# Tuning a nanobody against an Allomuricauda HPt domain

How do you cover a greasy surface while accommodating the charges around it? This site on an HPt domain-containing protein from Allomuricauda is mostly helical, and mixes leucines, methionines and a phenylalanine with acidic, basic and neutral polar side chains.

Target: MATKITIQQFESQLKNAEQPFDIKNLLTECMGQVALLEELIRLFKQNVLEFIGNLKVHLTNEDMKGLAFACHKMKSGIKMMKAHGLLQIVEQIDLESKTGKDLKHLNFLYNHFIDEYSRLEKQIDRECDEMKNQ

Starting nanobody: EVQLVESGGGLVQPGGSLRLSCAASGSISNIWLMAWYRQAPGKGRELVAGITIRGRTAYADSVKGRFTISRDNAKNTLYLQMNSLRPEDTAVYYCAFVDFLADPGSGGRYWGQGTLVTVSS

Co-folded model of the target and the binder:
């Protein structure tokens, strides 16, 4: 029996995320090299936009296998960016696409991903600007 | 899929030089970093040098000025020129391509088999 997470349960999981995003953790992974970090961020933004577009097509077509496949592929890049909040949302989309297949819940999660990404993108840009002005 | 094959390791005296090669096959359009890692006995694997698709390079402090990473796009080959070798450079050297979209179970990286470099005093 598939177990659905309610909107309130999902919001609680996001609030309980153990590690907020911090650009300095990524810079350490890049050996302190801003050039590597900038390339990683560029790839991240490019792939997130493609992911958002792909998910919209899959949702419109009610293509649950396509949703699951897209989520599976995107997890690596999200983990590489240490974007824990986005990871939790993608894992919930993946789970819902394989179990409950509730389109209303999937559309909620999709819009939540877009909202969380918008916040994260602004944070990334702000923190990168702060690093460059040192 | 990306497949990587290293060559060029061996035994060399301190102060000597070696050139490592890594022949790559497959798509590299989602690769963030093409890199050399090394692992000394009993230690973890550490990043030595990396080069991005756009040609930006980075080096560990311990090898700056002695090692040069480069790539020949026509031959799809990654190189590590190692000069002024020291006994502490002794390790198995691994070529890795860090793939933004790799299967999460792979740890985000494709690895070669490794090539042993021994710098004997």
């Amino acid at each position: 029996m598939a177990t659905k997470i309610t909107i309130q349960q999902f919001e609680s999981q996001l609030k309980n995320a153990e590690q907020p995003f911090d650009i300095k953790n990524l810079l350490t992974e890049c050996m302190g090299q801003v050039a590597l970090l900038e390339e990683l961020i560029r790839l991240f933004k490019q792939n997130v936009l493609e992911f958002i577009g792909n998910l919209k097509v899959h949702l419109t077509n009610e293509d649950m296998k396509g949703l699951a496949f897209a989520c599976h592929k995107m997890k690596s890049g999200i983990k590489m960016m240490k974007a824990h909040g986005l990871l939790q949302i993608v894992e919930q989309i993946d789970l819902e696409s394989k179990t409950g297949k509730d389109l209303k819940h999937l559309n909620f999660l999709y819009n939540h991903f877009i909202d969380e990404y918008s916040r994260l993108e602004k944070q990334i840009d702000r923190e990168c600007d702060e690093m460059k002005n040192q | 899929e990306v497949q990587l094959v290293e060559s060029g390791g061996g035994l060399v005296q301190p102060g000597g030089s070696l050139r490592l090669s890594c022949a790559a096959s497959g798509s590299i359009s989602n690769i963030w970093l093409m890199a050399w890692y090394r692992q000394a006995p009993g230690k973890g694997r550490e990043l030595v040098a990396g080069i991005t698709i756009r040609g930006r390079t980075a080096y560990a402090d311990s090898v700056k000025g002695r090692f040069t990473i480069s790539r020949d796009n026509a031959k799809n080959t990654l190189y590590l020129q190692m000069n002024s070798l020291r006994p502490e450079d002794t390790a198995v050297y691994y070529c890795a391509f860090v793939d933004f979209l790799a299967d999460p179970g792979s740890g985000g990286r494709y690895w070669g088999q490794g090539t042993l470099v021994t710098v004997s005093s």

The structures and the effect of every change are computed, not measured. Numbering is sequential along each chain and follows no antibody scheme. Each round changes the running best, initially the starting nanobody.

## Round 1: p.Pro104Asp

The predicted consequence of p.Pro104Asp is much weaker binding. In CDR3, Pro104 rests against target His72, whereas the aspartate variant cannot be placed reliably. Proline probably supplies both a packing surface and a restraint on the loop, and it stays.

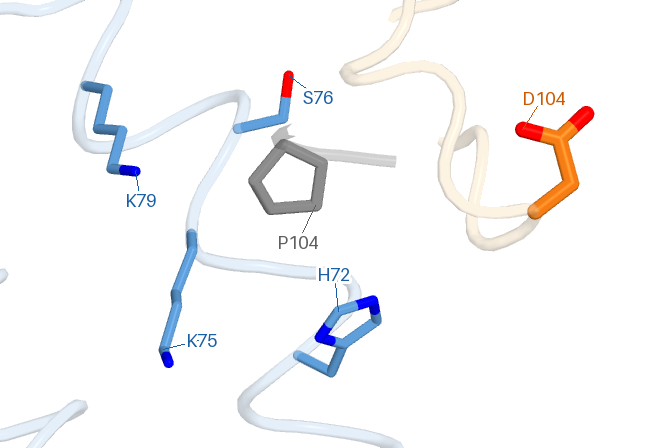
Binder p.Pro104Asp, old side chain gray and new orange, with target His72, Lys75, Ser76 and Lys79 in blue. Only one of the repeated predictions is pictured each time, with dashes for its possible hydrogen bonds; the description keeps to bonds found in a majority of the models.

## Round 2: p.Asp99Ser

If p.Asp99Ser is introduced, binding is expected to improve. Either residue at this CDR3 position only grazes target Ser76 and Met80, and binder Phe100 actually loses a backbone hydrogen bond to target Ser76. The contacts do not explain the gain, but Ser99 is carried forward.

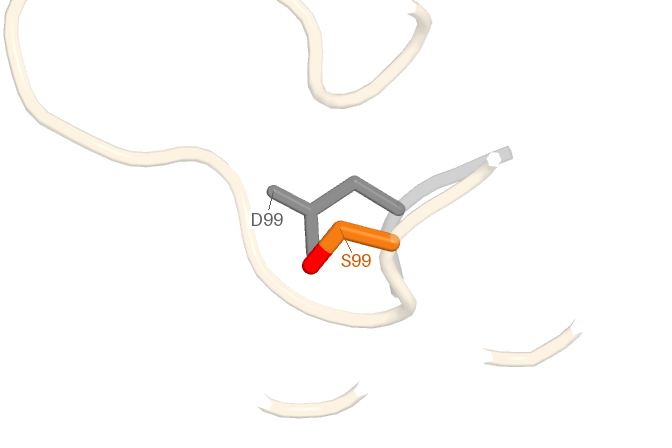
Binder p.Asp99Ser, with no target residue close enough to draw.

## Round 3: p.Trp32Met

With p.Trp32Met, the modelled complex seems much more loosely bound. Trp32 in CDR1 lies against target Cys30, Leu36, Glu39, Leu40, Leu43 and Met80, and hydrogen-bonds to the backbone of that same Leu36. The variant finds no dependable binding position, plausibly because methionine offers neither a broad ring nor a side-chain donor. Trp32 stays.

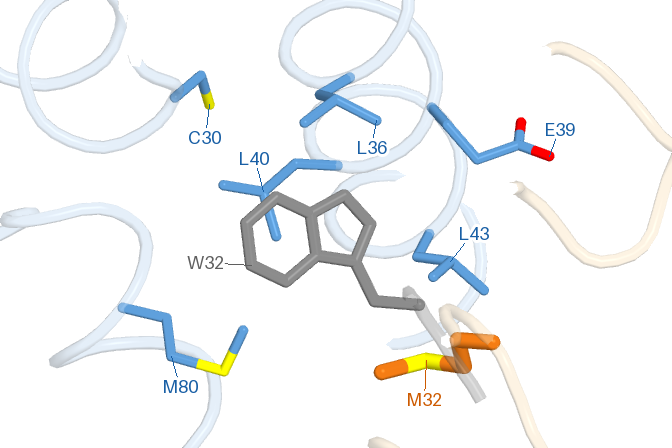
Binder p.Trp32Met with target Cys30, Leu36, Glu39, Leu40, Leu43 and Met80.

## Round 4: p.Ile53Trp

The computed result of p.Ile53Trp is greatly weakened binding. Ile53 in CDR2 only brushes target Glu39 and Arg42, and with tryptophan the binder's placement becomes uncertain. Light contact need not mean room for a large ring, so bulk may be the problem. Ile53 is kept.

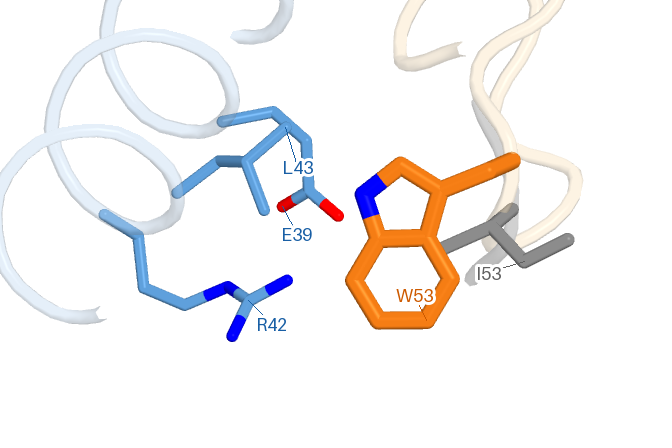
Binder p.Ile53Trp with target Glu39, Arg42 and Leu43.

## Round 5: p.Leu101Asp

Introduce p.Leu101Asp, and predicted binding improves greatly. Leu101 in CDR3 sits against target Lys73 and Met74, while aspartate forms a salt bridge with that lysine. Binder Ala102 and Asp103 also gain hydrogen bonds to target Ser76 and His72, respectively, and binder Thr52 meets target Leu36.

Binder Trp32 and Phe100 give up some packing, and Phe100 loses its backbone hydrogen bond to target Gly77. Pairing with the lysine's charge appears to be worth that trade, and Asp101 joins Ser99 in the running best.

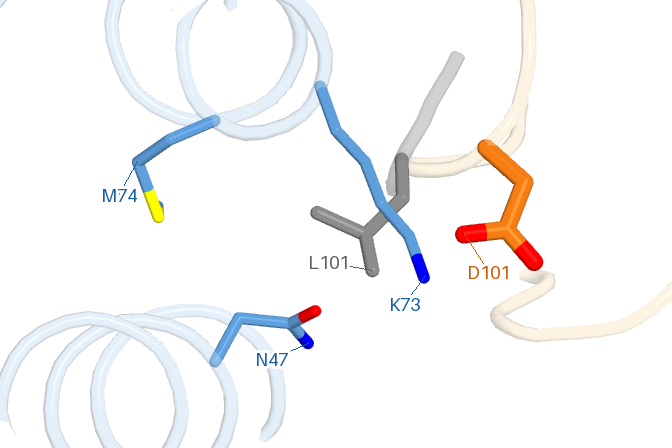
Binder p.Leu101Asp with target Asn47, Lys73 and Met74.

## Round 6: p.Trp32Leu

With p.Trp32Leu, the predicted complex looks far looser. Tryptophan contacts target Cys30, Glu39 and Leu40 and bonds to the target's Leu36 backbone, but the leucine variant has no trustworthy placement. As with methionine, hydrophobicity alone seems insufficient, so Trp32 remains.

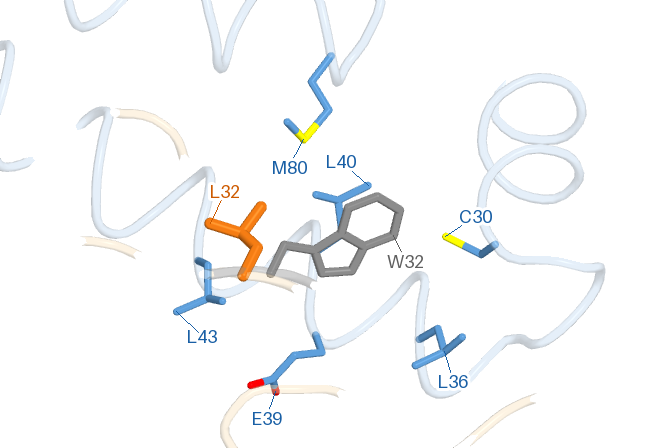
Binder p.Trp32Leu with target Cys30, Leu36, Glu39, Leu40, Leu43 and Met80.

## Round 7: p.Asp103Asn

The expected consequence of p.Asp103Asn is weaker binding. Asp103 in CDR3 hydrogen-bonds to target His72, while asparagine holds no consistent contact. Binder Asp101 also loses its salt bridge, and binder Pro104 its contact with target His72. Since the two side chains are similar in size, the charge may help position this stretch of loop. Asp103 stays.

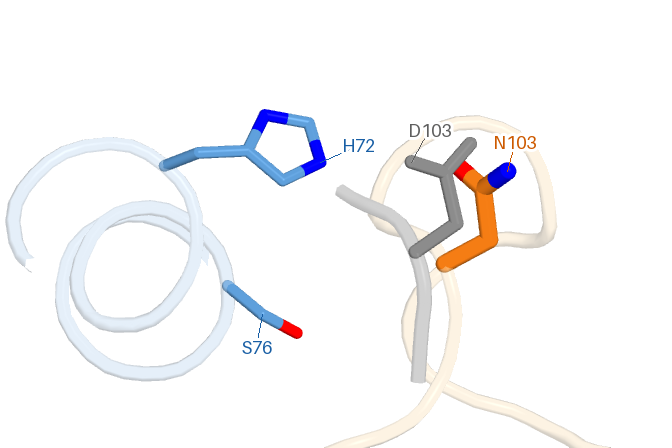
Binder p.Asp103Asn with target His72 and Ser76.

## Round 8: p.Gly108Leu

If p.Gly108Leu is introduced, binding is predicted to weaken sharply. Gly108 in CDR3 hardly reaches target Ser76 and Met80. Leucine does pack against that methionine, as binder Trp32 now does, but binder Val98 loses its hold there. The binder's Asp101 salt bridge and Thr52 packing also disappear. The added bulk seems to displace existing contacts, and Gly108 is retained.

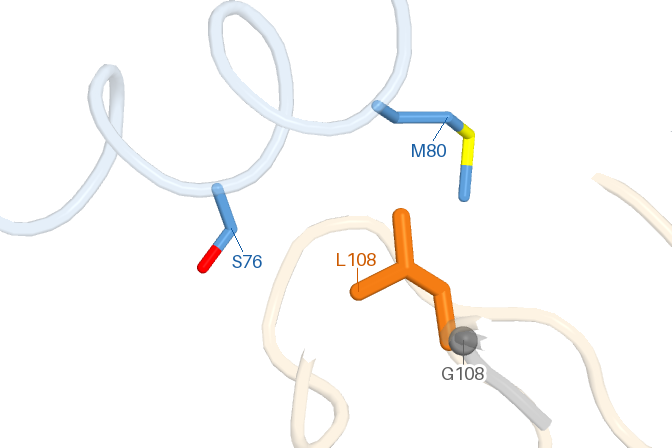
Binder p.Gly108Leu with target Ser76 and Met80.

## Round 9: p.Arg56Asn

With p.Arg56Asn, the modelled complex seems more tightly bound. Both residues at this CDR2 position lean on target Ala35, so the contacts leave the gain unexplained. A long, charged side chain may simply be unnecessary beside a methyl group. Asn56 is carried forward with Ser99 and Asp101.

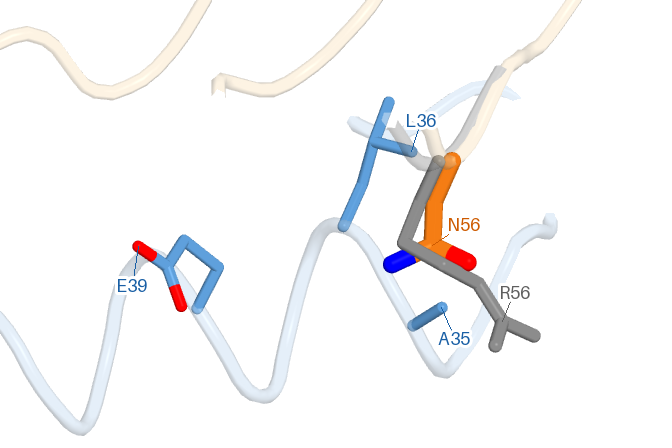
Binder p.Arg56Asn with target Ala35, Leu36 and Glu39.

## Round 10: p.Asn30Ile

The predicted effect of p.Asn30Ile is a large loss of binding. Asn30 in CDR1 hydrogen-bonds to target Asn47, whereas nonpolar isoleucine only skims target Leu43. A new backbone hydrogen bond between binder Asp101 and target Lys73 apparently cannot compensate. Asn30 stays.

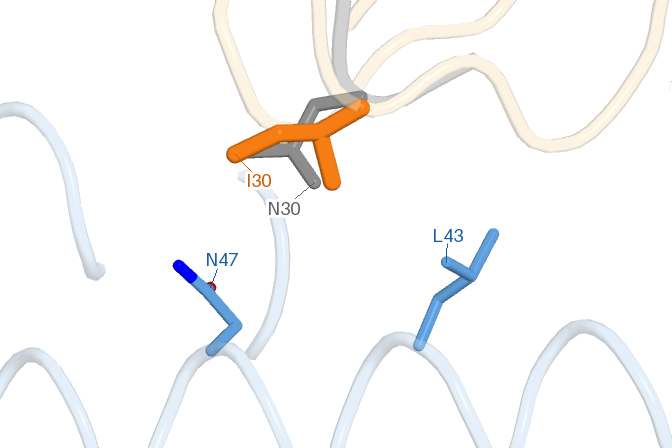
Binder p.Asn30Ile with target Leu43 and Asn47.

## Round 11: p.Gly108Ile

Put p.Gly108Ile into the binder, and computed binding falls steeply. Isoleucine presses on target Ser76 and Met80, which glycine scarcely touches, but binder Trp32 loses target Leu43 and binder Asp103 loses its bond to target His72. Together with the leucine result, this suggests a need for glycine's small size or backbone freedom. Gly108 remains.

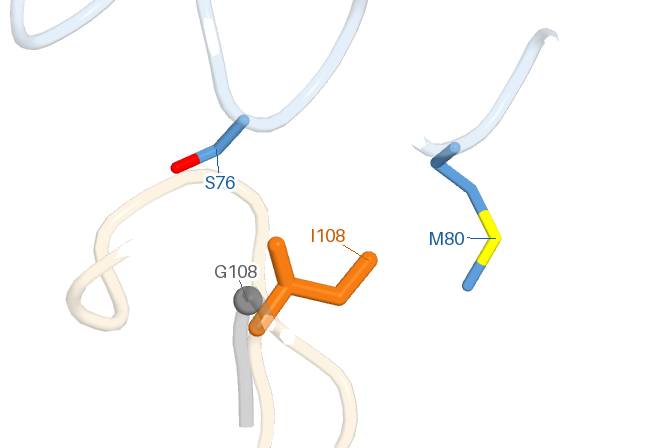
Binder p.Gly108Ile with target Ser76 and Met80.

## Round 12: p.Asn30Thr

With p.Asn30Thr, the complex is predicted to be much more loosely bound. The hydrogen bond to target Asn47 gives way to a glancing contact with target Leu43. Threonine is polar, but probably lacks the reach or geometry of the amide. Asn30 is kept.

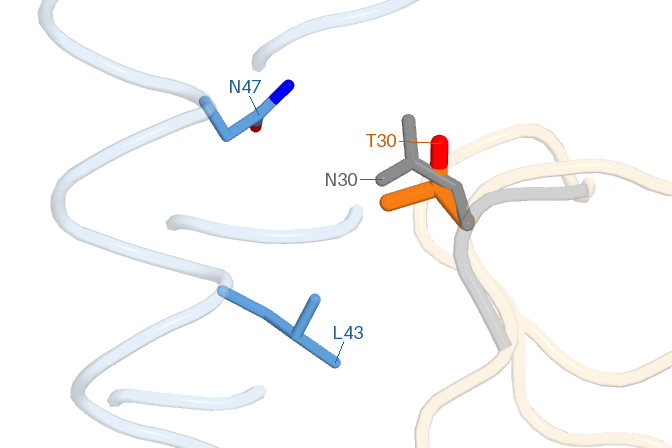
Binder p.Asn30Thr with target Leu43 and Asn47.

## Round 13: p.Ala102Arg

The modelled consequence of p.Ala102Arg is far weaker binding. Both CDR3 residues make the backbone hydrogen bond to target Ser76, yet binder Trp32 and Ala58 lose contact with target Leu43 and Met31, respectively. The local contacts give no explanation, though the distant losses could reflect a shift of the binder. Ala102 stays.

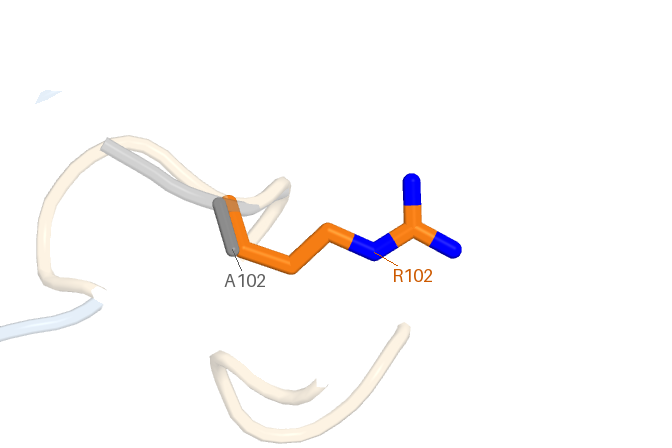
Binder p.Ala102Arg, with no target residue close enough to draw.

## Round 14: p.Asp101Gly

If p.Asp101Gly is introduced, binding is expected to weaken. Glycine loses the salt bridge to target Lys73 and keeps no stable contact. Elsewhere, target Glu39 trades a salt bridge with binder Arg54 for hydrogen bonds with binder Thr52 and Asn56, and binder Trp32 leaves target Leu43. Aspartate outperforms both leucine and glycine here, probably through its charge, and is retained.

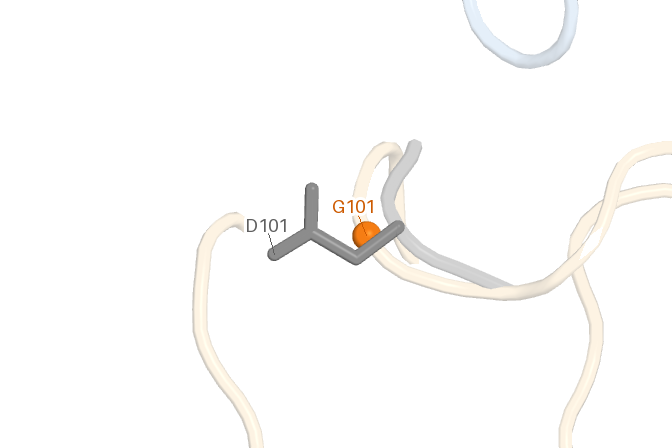
Binder p.Asp101Gly, with no target residue close enough to draw.

## Round 15: p.Thr57Val

With p.Thr57Val, the modelled complex seems about as tightly bound as before. These similarly shaped side chains both make only marginal contact from CDR2 to target Gln33 and Leu36, so the hydroxyl appears to matter little. The running best keeps Thr57.

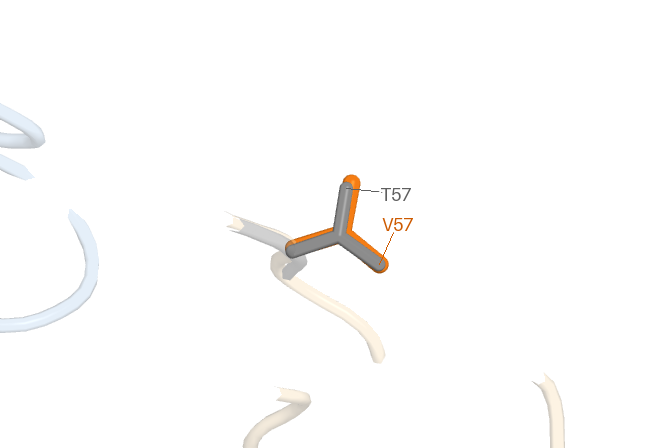
Binder p.Thr57Val, with no target residue close enough to draw.

## Round 16: p.Asn30Arg

The computed result of p.Asn30Arg is weakened binding. Arginine replaces the hydrogen bond to target Asn47 with a salt bridge to target Glu50. That may explain why it costs less than isoleucine or threonine, but asparagine is still preferred and stays.

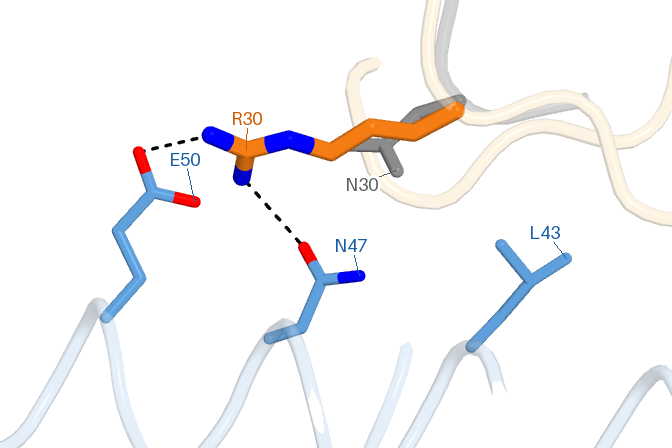
Binder p.Asn30Arg with target Leu43, Asn47 and Glu50.

## Round 17: p.Trp32Met

If p.Trp32Met is introduced into the current running best, predicted binding again drops sharply. Tryptophan covers target Cys30, Glu39, Leu40 and Leu43 and bonds to the target's Leu36 backbone, while the methionine variant cannot be positioned with confidence. Gains elsewhere do not seem to make the ring dispensable, so Trp32 stays.

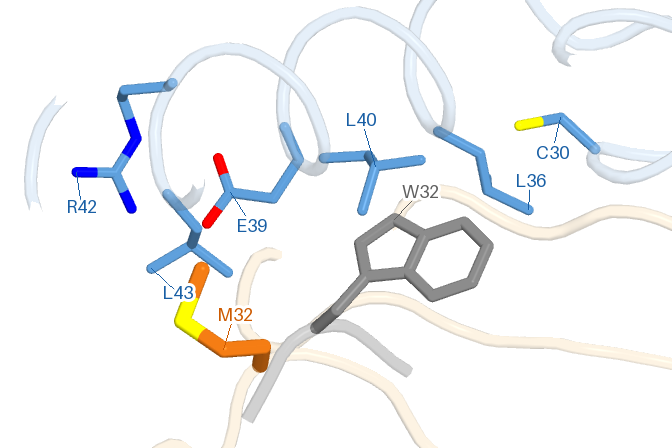
Binder p.Trp32Met with target Cys30, Leu36, Glu39, Leu40, Arg42 and Leu43.

## What this target wants from a binder

The overall best design is p.Arg56Asn/p.Asp99Ser/p.Leu101Asp. It has a confidently modelled interface and is predicted to bind far better than the starting nanobody.

Final sequence: EVQLVESGGGLVQPGGSLRLSCAASGSISNIWLMAWYRQAPGKGRELVAGITIRGNTAYADSVKGRFTISRDNAKNTLYLQMNSLRPEDTAVYYCAFVSFDADPGSGGRYWGQGTLVTVSS

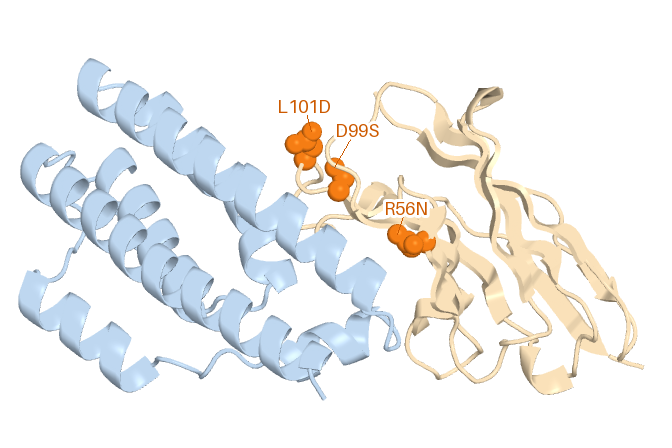
The final complex, target pale blue and binder pale orange, with side chains that differ from the start as orange spheres.

The predictions favor an aromatic core. Binder Trp32 combines broad packing with a hydrogen bond to the target backbone, and binder Phe100, never varied, contacts target Leu40, Leu43, Phe44 and Met80, among others. Binder Leu33, Leu47, Thr52, Ala58 and Val98, also untested, add surrounding packing.

Around that core, they favor closely matched polar partners: binder Asp101 for target Lys73, binder Asp103 for target His72, and binder Asn30 for target Asn47. Binder Arg54 pairs with target Glu39, although it also sits near the like-charged target Arg42. Compact, neutral Asn56 and Ser99 are preferred to the binder's original charged residues, and Ala102, Pro104 and Gly108 are best kept in CDR3.

The predictions argue against swapping binder Trp32 for an aliphatic side chain, neutralizing Asp101 or Asp103, or adding bulk at binder positions 53, 102 and 108, even where the larger side chain gains a contact.